Student: Which surface of the target does this nanobody cover?

Tutor: A mostly helical face of a sulfurtransferase from Gammaproteobacteria, with adjoining loops, where acidic and nonpolar side chains mix. All structures and outcomes here are predictions, with no measurements behind them.

Student: The target sequence is: MAVERDPDGYLMDPDDWNREMACLMASEWNNLTLTDEHFAIIEFMRSWFVEHQIVPDVRDVTKHLTETTDMTKKQAKQYLFELFPHGYMQQACQVAGMRRPRAWSVG

The starting binder is: QVQLQESGGGLVQAGGSLRLSCAASGSISSMPLMTWYRQAPGKQREWVATMFGGGSLDYASSVEGRFTLSRDNAKNTVYLQMNSLKPEDTAVYYCNLIQRLRSYWGQGTQVTVSS

Backbone model:
Amino acid sequence: MAVERDPDGYLMDPDDWNREMACLMASEWNNLTLTDEHFAIIEFMRSWFVEHQIVPDVRDVTKHLTETTDMTKKQAKQYLFELFPHGYMQQACQVAGMRRPRAWSVG
Amino acid sequence: QVQLQESGGGLVQAGGSLRLSCAASGSISSMPLMTWYRQAPGKQREWVATMFGGGSLDYASSVEGRFTLSRDNAKNTVYLQMNSLKPEDTAVYYCNLIQRLRSYWGQGTQVTVSS
């Protein structure tokens, strides 16, 4: 059964997501290899979505990092950039099986 | 289960040098975030320097140009080379590792810089 993706490469159904699908999507981004650090962020984003019914924006992720670790906001932003160099909106949300956060619509 | 052990602290005259080590043991990520903090008596803990998992380095302005981070991946050890030490650098230095959204701390190593 084919997994449906929109023209920008996002999953049409978040329930089609699994780690193998995440790795496939990441490889399309200049052969990004997902590590356990990537998956920790991805799984937080997916848990957030289950709980809040809203895709987390980058500020939700950086806030979580600063509250649960000893990172500053600046460190959290740099940490995310090193994991997802093409950006939270496009790269991180896509490989997490989510659409762009509504507050960050393109356009 | 991660454990951190700092070493290399001691007493040194102003202008001197010390090298601190933070050795990590246990299940260590391929891209951990490693940070040095310090805390002087009666003061809040202060960020010193961070090595990001991708190799980027960041330093507090008070130590930039004097302190240098490096690592030995084979030993899971991060080093803080401290040159041109000042009495103001006197503190307990703590190593912090962040991986998989969890923070781990060492017990600290005392650095004392006499004038």

Numbering is sequential along each chain, not an antibody scheme. The first step changes binder Ile98 to Tyr, in CDR3, where the isoleucine rests against target Thr69 and Met71. Would the complex be more or less stable?

Tutor: Far less stable, by prediction, so the start remains the parent sequence, our best so far. No reliable pose emerges; the ring may be too bulky here.

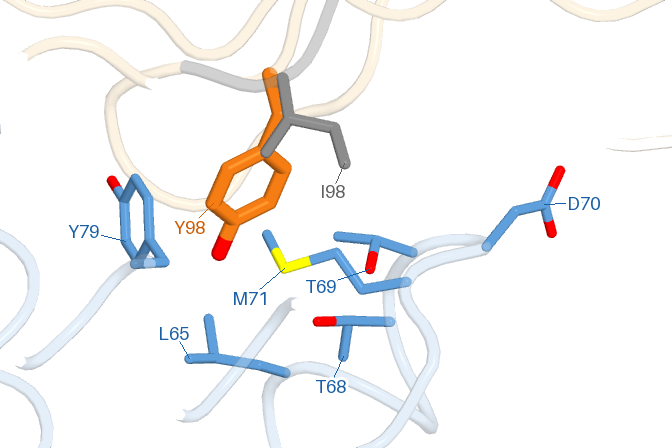
Ile98 to Tyr near target Thr69, Met71 and Tyr79, with the old side chain gray, the new one orange and target residues blue. Only one of the repeated predictions is pictured each time, with dashes for its possible hydrogen bonds; the text counts only contacts that most of the models share.

Student: Next come Met31 to Tyr in CDR1, with Gly54 to Ser and Ser56 to Trp in CDR2. Met31 touches target Leu83, while Ser56 and the Gly54 backbone hydrogen-bond to target Glu82. How would you describe the impact on binding?

Tutor: Negligible, as computed, and none is kept. Tyr31 adds contact with target Thr35, Ser54 adds a bond to Glu82, and Trp56 trades its Glu82 bond for packing against target Gln78. Gains and losses may cancel.

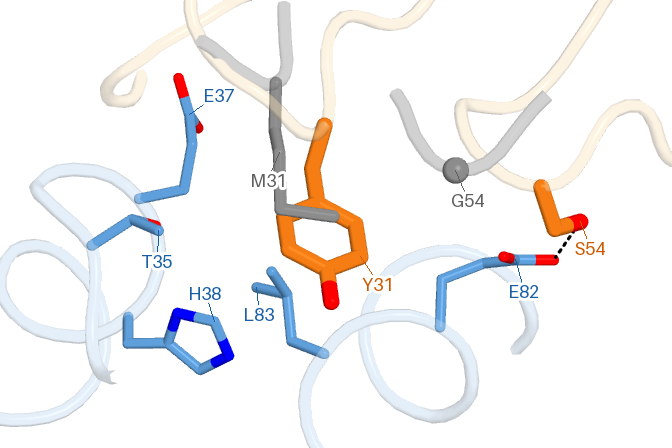
Met31 to Tyr and Gly54 to Ser, with target Thr35, Glu82 and Leu83.

Student: Ser103 in CDR3 hydrogen-bonds to target Asp70. Does Ser103 to Thr push affinity up or down?

Tutor: Neither direction, the prediction suggests, so serine stays. Thr103 only grazes target Thr68, Thr69 and Asp70, and binder Trp105 loses its packing against Asp70. The serine's bond seems dispensable.

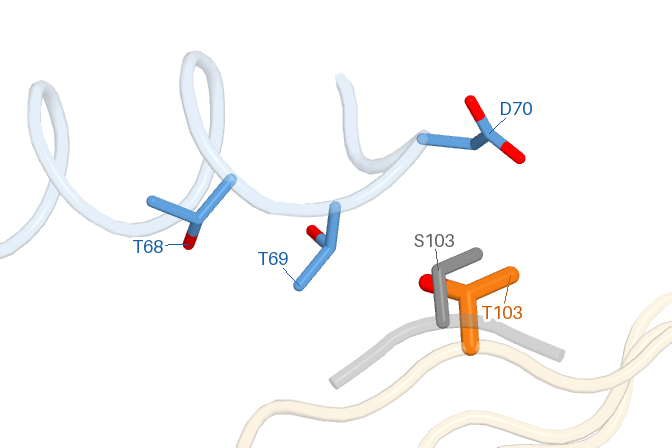
Ser103 to Thr beside target Thr68, Thr69 and Asp70.

Student: Take Phe52 to Leu and Asp58 to Ile in CDR2, with Asn96 to Thr in CDR3. Phe52 lies against target Gln75, Gln78, Tyr79 and Glu82, Asp58 forms a salt bridge with target Lys74, and Asn96 brushes target Asp70. Does this weaken or strengthen the association?

Tutor: It is predicted to weaken it, and the pose is uncertain. Losing the ring or the charge pair could be responsible.

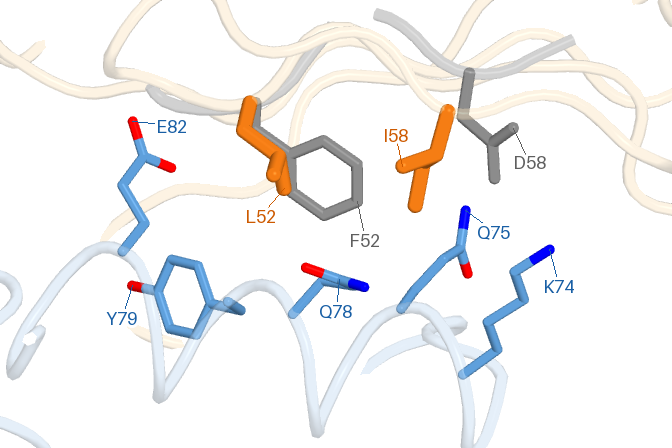
Phe52 to Leu and Asp58 to Ile, with target Lys74, Gln78 and Tyr79.

Student: Now Phe52 to Tyr and Asp58 to Asn, facing that same helix, join Ile98 to Pro, beside target Thr69 and Met71. Would this bind less well than the parent sequence?

Tutor: Yes, far less well in the prediction, with no dependable placement. Proline might distort CDR3, but the added hydroxyl and lost charge are also suspects.

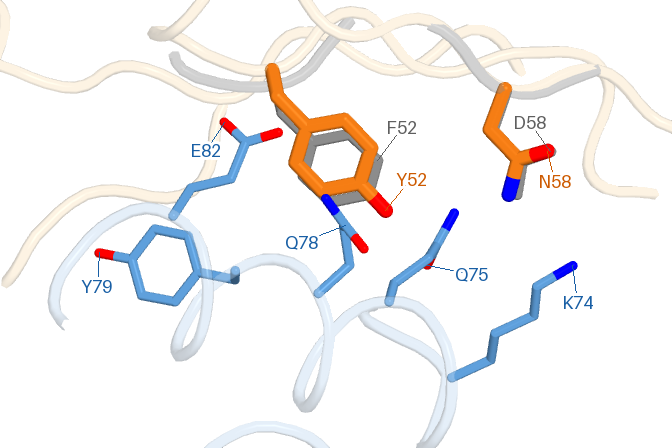
Phe52 to Tyr and Asp58 to Asn, laid onto the parent's pose near target Lys74, Tyr79 and Glu82.

Student: How do Met31 to Ser, Phe52 to Asn and Ser103 to Arg change affinity? The originals meet the target at Leu83, the Tyr79 helix and Asp70, respectively.

Tutor: They lower predicted affinity sharply. The new contacts are unclear, but replacing two nonpolar side chains with smaller polar ones plausibly costs packing.

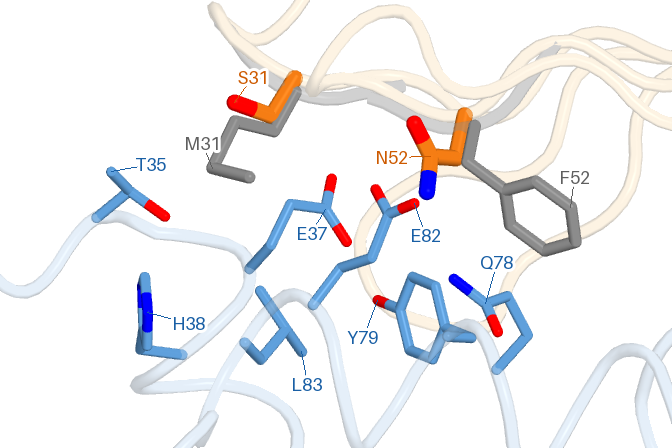
Phe52 to Asn and Met31 to Ser, overlaid on the parent's pose near target Tyr79, Glu82 and Leu83.

Student: Suppose Thr35 to Ser in CDR1 accompanies Arg102 to His and Ser103 to Ile in CDR3. Binder Thr35 skims target Gln75, Arg102 skims target Thr69, and Ser103 bonds to Asp70. Is the complex more or less stable?

Tutor: Less stable, as modelled. Without a trustworthy pose, I cannot assign the loss to any one mutation.

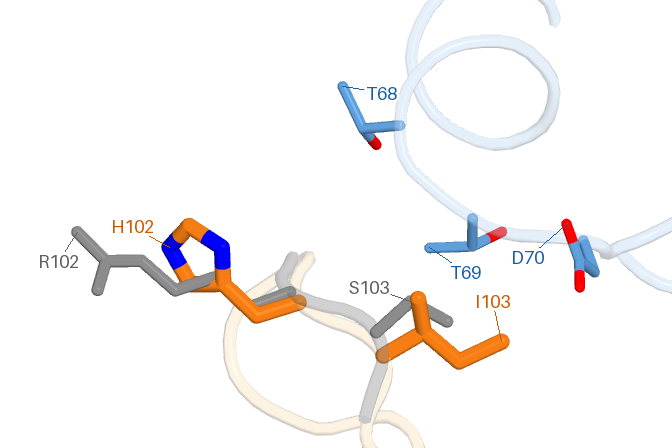
Ser103 to Ile and Arg102 to His near target Thr68, Thr69 and Asp70.

Student: Ser29 in CDR1 touches and hydrogen-bonds to target Glu37. What is the impact of Ser29 to Leu?

Tutor: Negative for predicted binding, with the arrangement unresolved. Leucine has no hydroxyl to offer the carboxylate, which may explain it.

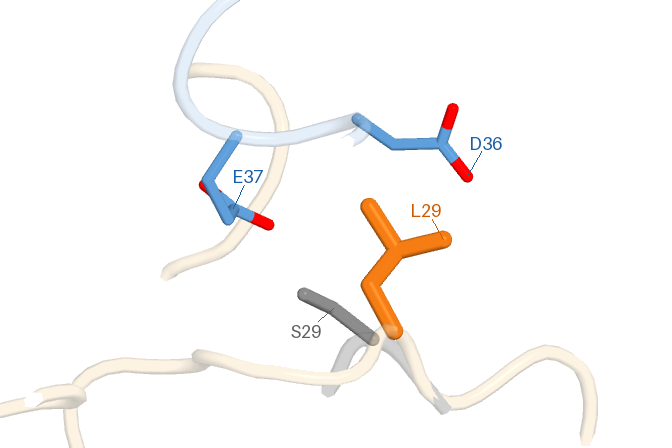
Ser29 to Leu beside target Asp36 and Glu37.

Student: Consider Ser29 to Arg, Leu33 to Pro and Ser56 to Asp. The serines bond to target Glu37 and Glu82, and Leu33 in CDR1 sits against target Met71 and Tyr79. Does affinity go up or down?

Tutor: Far down, by prediction, and no convincing pose appears. Proline could disrupt CDR1 packing and Asp56 could repel Glu82, though neither is isolated.

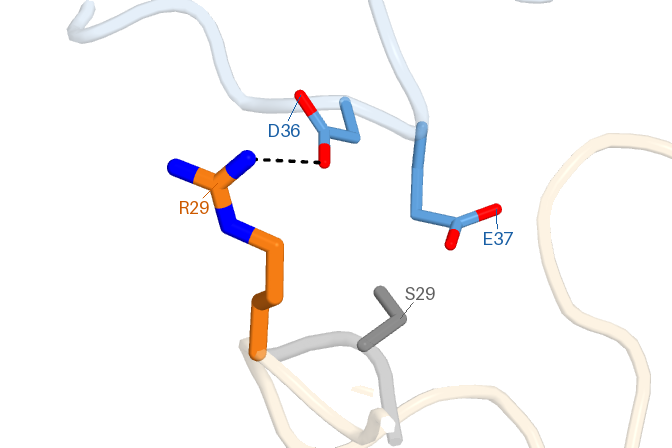
Ser29 to Arg beside target Asp36 and Glu37.

Student: This step combines Gly53 to Asp, Gly54 to Leu and Ile98 to Leu. Gly53 just reaches target Glu82, the Gly54 backbone bonds to it, and Ile98 meets target Thr69 and Met71. Is the association weakened or strengthened?

Tutor: Weakened, as computed, with the geometry in doubt. An acid near Glu82, a crowded CDR2 or a changed shape at position 98 might each contribute.

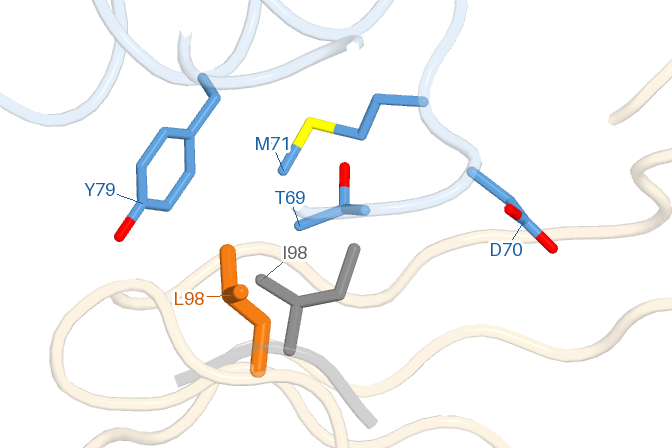
Ile98 to Leu among target Thr69, Met71 and Tyr79.

Student: Phe52 to Thr, alone, removes the ring from target Gln75, Gln78, Tyr79 and Glu82. Would it bind less well than the parent sequence?

Tutor: Yes, it is expected to bind far less well. Its contacts cannot be read reliably, but threonine is probably too small to cover that helix. This isolates Phe52 as important.

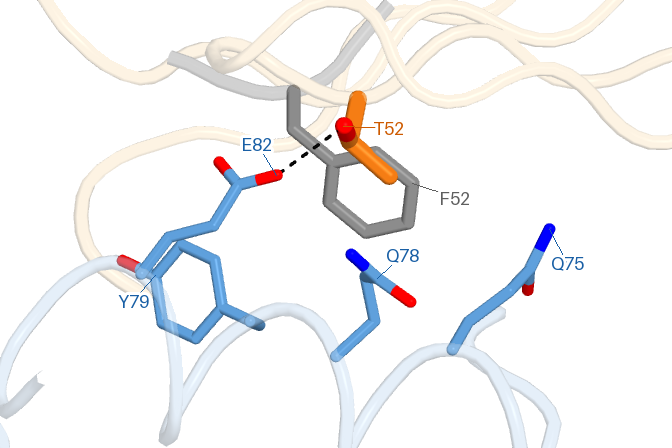
Phe52 to Thr facing target Gln75, Gln78, Tyr79 and Glu82.

Student: Ser30 in CDR1 lightly contacts target Thr35. How does Ser30 to Asp change affinity?

Tutor: It leaves predicted affinity about unchanged. Asp30 settles against that threonine, apparently a peripheral contact. The parent sequence is still the start.

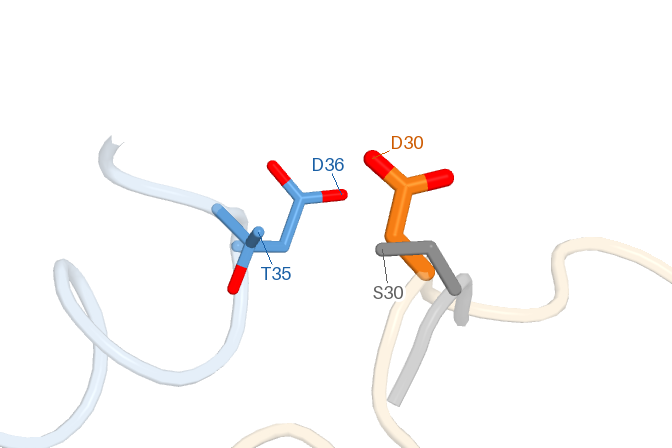
Ser30 to Asp near target Thr35 and Asp36.

Student: Next are binder Thr35 to Leu and, in CDR3, Gln99 to Asn and Leu101 to Met. The first two graze target Gln75 and Glu37, respectively, and Leu101 rests on target Ala40. Would the complex be more or less stable?

Tutor: More stable, by prediction, and this becomes the parent sequence. Leu35 and Asn99 remain marginal contacts. Met101 reaches target Ala40, Ile41, Phe44, His64 and Leu65, and its backbone bonds to target Thr68. Binder Ser29 gains contact with target Asp36, Met31 shifts from target Leu83 to Thr35, and binder Thr50 and Phe52 lose target Gln75. Filling the largely nonpolar patch may help, but so might Leu35, by adjusting how the binder sits.

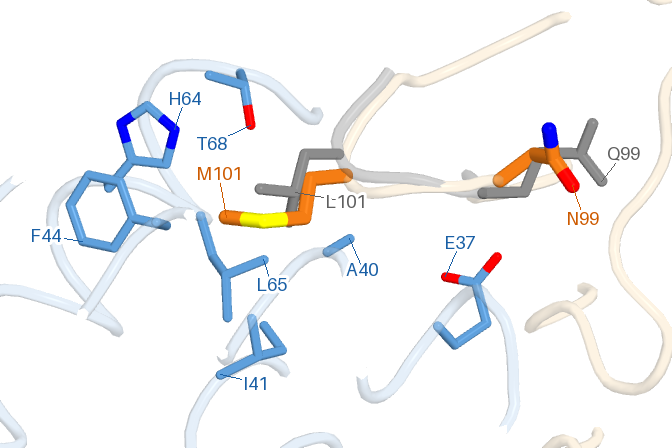
Leu101 to Met and Gln99 to Asn, with target Glu37, Ala40, Ile41, Phe44 and Leu65.

Student: In this parent sequence, Gly54 has no consistent target contact. What impact does Gly54 to Ser have?

Tutor: Positive for computed binding, so it is kept. Ser54 hydrogen-bonds to target Glu82, and a small hydroxyl donor likely suits that carboxylate.

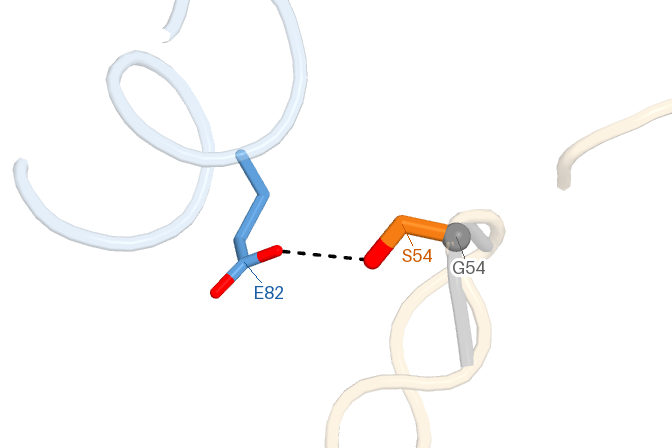
Gly54 to Ser beside target Glu82.

Student: Now Met31 to Gln comes with two reversions, Asn99 to Gln and Met101 to Leu. Met31 touches target Thr35, Asn99 brushes target Glu37, and Met101 fills the patch around target Ile41. Does affinity move up or down?

Tutor: Up, in the prediction, and all three carry forward. Gln31 and Gln99 make the same contacts as their predecessors. Leu101 holds only Ala40, Ile41 and the backbone bond to Thr68. Binder Asp58 gains a bond to target Gln78, while Ser29 and Leu33 lose packing against target Glu37 and Met71, respectively. These contacts don't clearly explain the gain, but methionine's longer reach appears unnecessary.

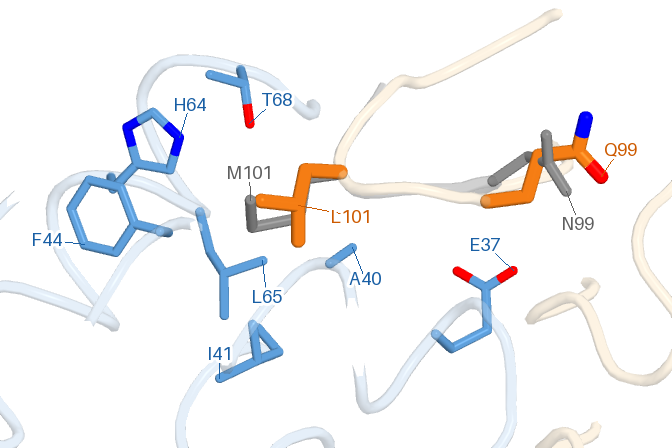
Met101 to Leu and Asn99 to Gln, with target Glu37, Ala40, Ile41 and Thr68.

Student: Ser56 still bonds to target Glu82. Does Ser56 to Trp alone weaken or strengthen the association?

Tutor: It weakens it, as modelled, so serine stays. Trp56 hardly reaches Glu82, and the lost bond is the likely cost. That may also have offset Ser54 in the second step.

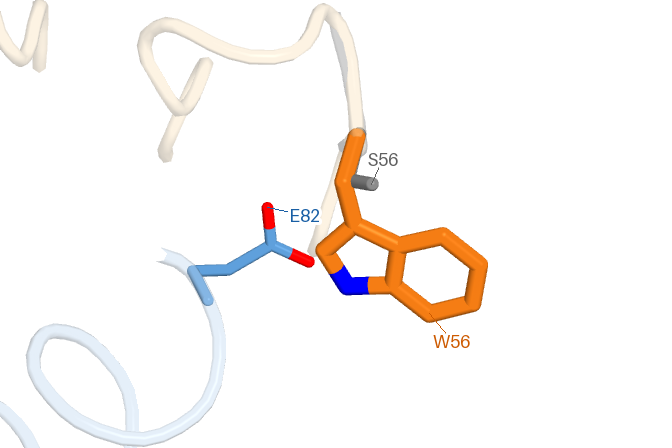
Ser56 to Trp beside target Glu82.

Student: Take Gln31 to Tyr, Ser56 to Trp and, in CDR3, Arg100 to Gly. Gln31 touches target Thr35, Ser56 bonds to Glu82, and the Arg100 backbone bonds to target Glu37. Would this bind less well than the parent sequence?

Tutor: Yes, far less well, by prediction, and it is dropped. Tyr31 adds target His38 and Leu83, Trp56 has no lasting contact, and Gly100 keeps the backbone bond. Binder Leu33, Tyr37 and Leu101 gain contacts, while Asp58 loses target Gln78. The contacts don't explain so large a fall; glycine may loosen CDR3, and it removes a positive charge near an acidic surface.

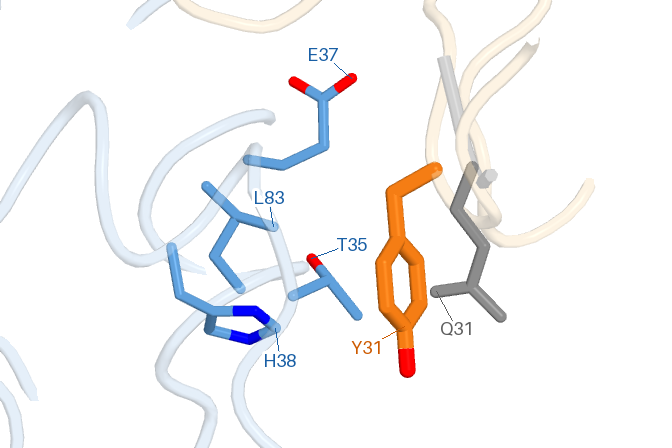
Gln31 to Tyr near target Thr35, His38 and Leu83.

Student: Which design comes out best overall?

Tutor: The one carrying Met31 to Gln, Thr35 to Leu and Gly54 to Ser. It is predicted to bind far better than the start, with moderate confidence in the interface. Its sequence is: QVQLQESGGGLVQAGGSLRLSCAASGSISSQPLMLWYRQAPGKQREWVATMFGSGSLDYASSVEGRFTLSRDNAKNTVYLQMNSLKPEDTAVYYCNLIQRLRSYWGQGTQVTVSS

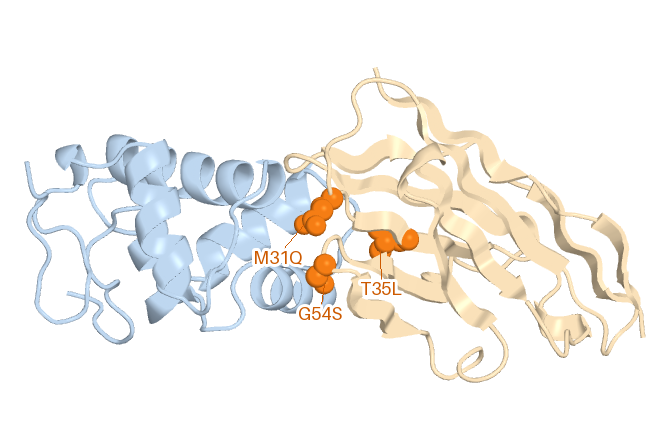
The final complex, target pale blue and binder pale orange, with side chains that differ from the start as orange spheres.

Student: What does this target want from a binder?

Tutor: The predictions favor a nonpolar center: Phe52 on the target's Tyr79 helix, Leu33 against that tyrosine, Ile98 on target Thr69 and Met71, and Leu101 on target Ala40 and Ile41. Around it, they favor small hydrogen-bond donors facing acids: Ser29 for target Glu37, and Ser54 and Ser56 for target Glu82. Framework Arg45 and Trp105, with Ser103, engage target Asp70. Binder Gln31 and Leu35 belong to the favored combination, though neither is tested alone. The predictions argue against shrinking Phe52, putting a large ring at position 98, or replacing Ser29 or Ser56 with bulky nonpolar residues. Less certainly, they discourage proline at 33 or 98 and glycine at 100.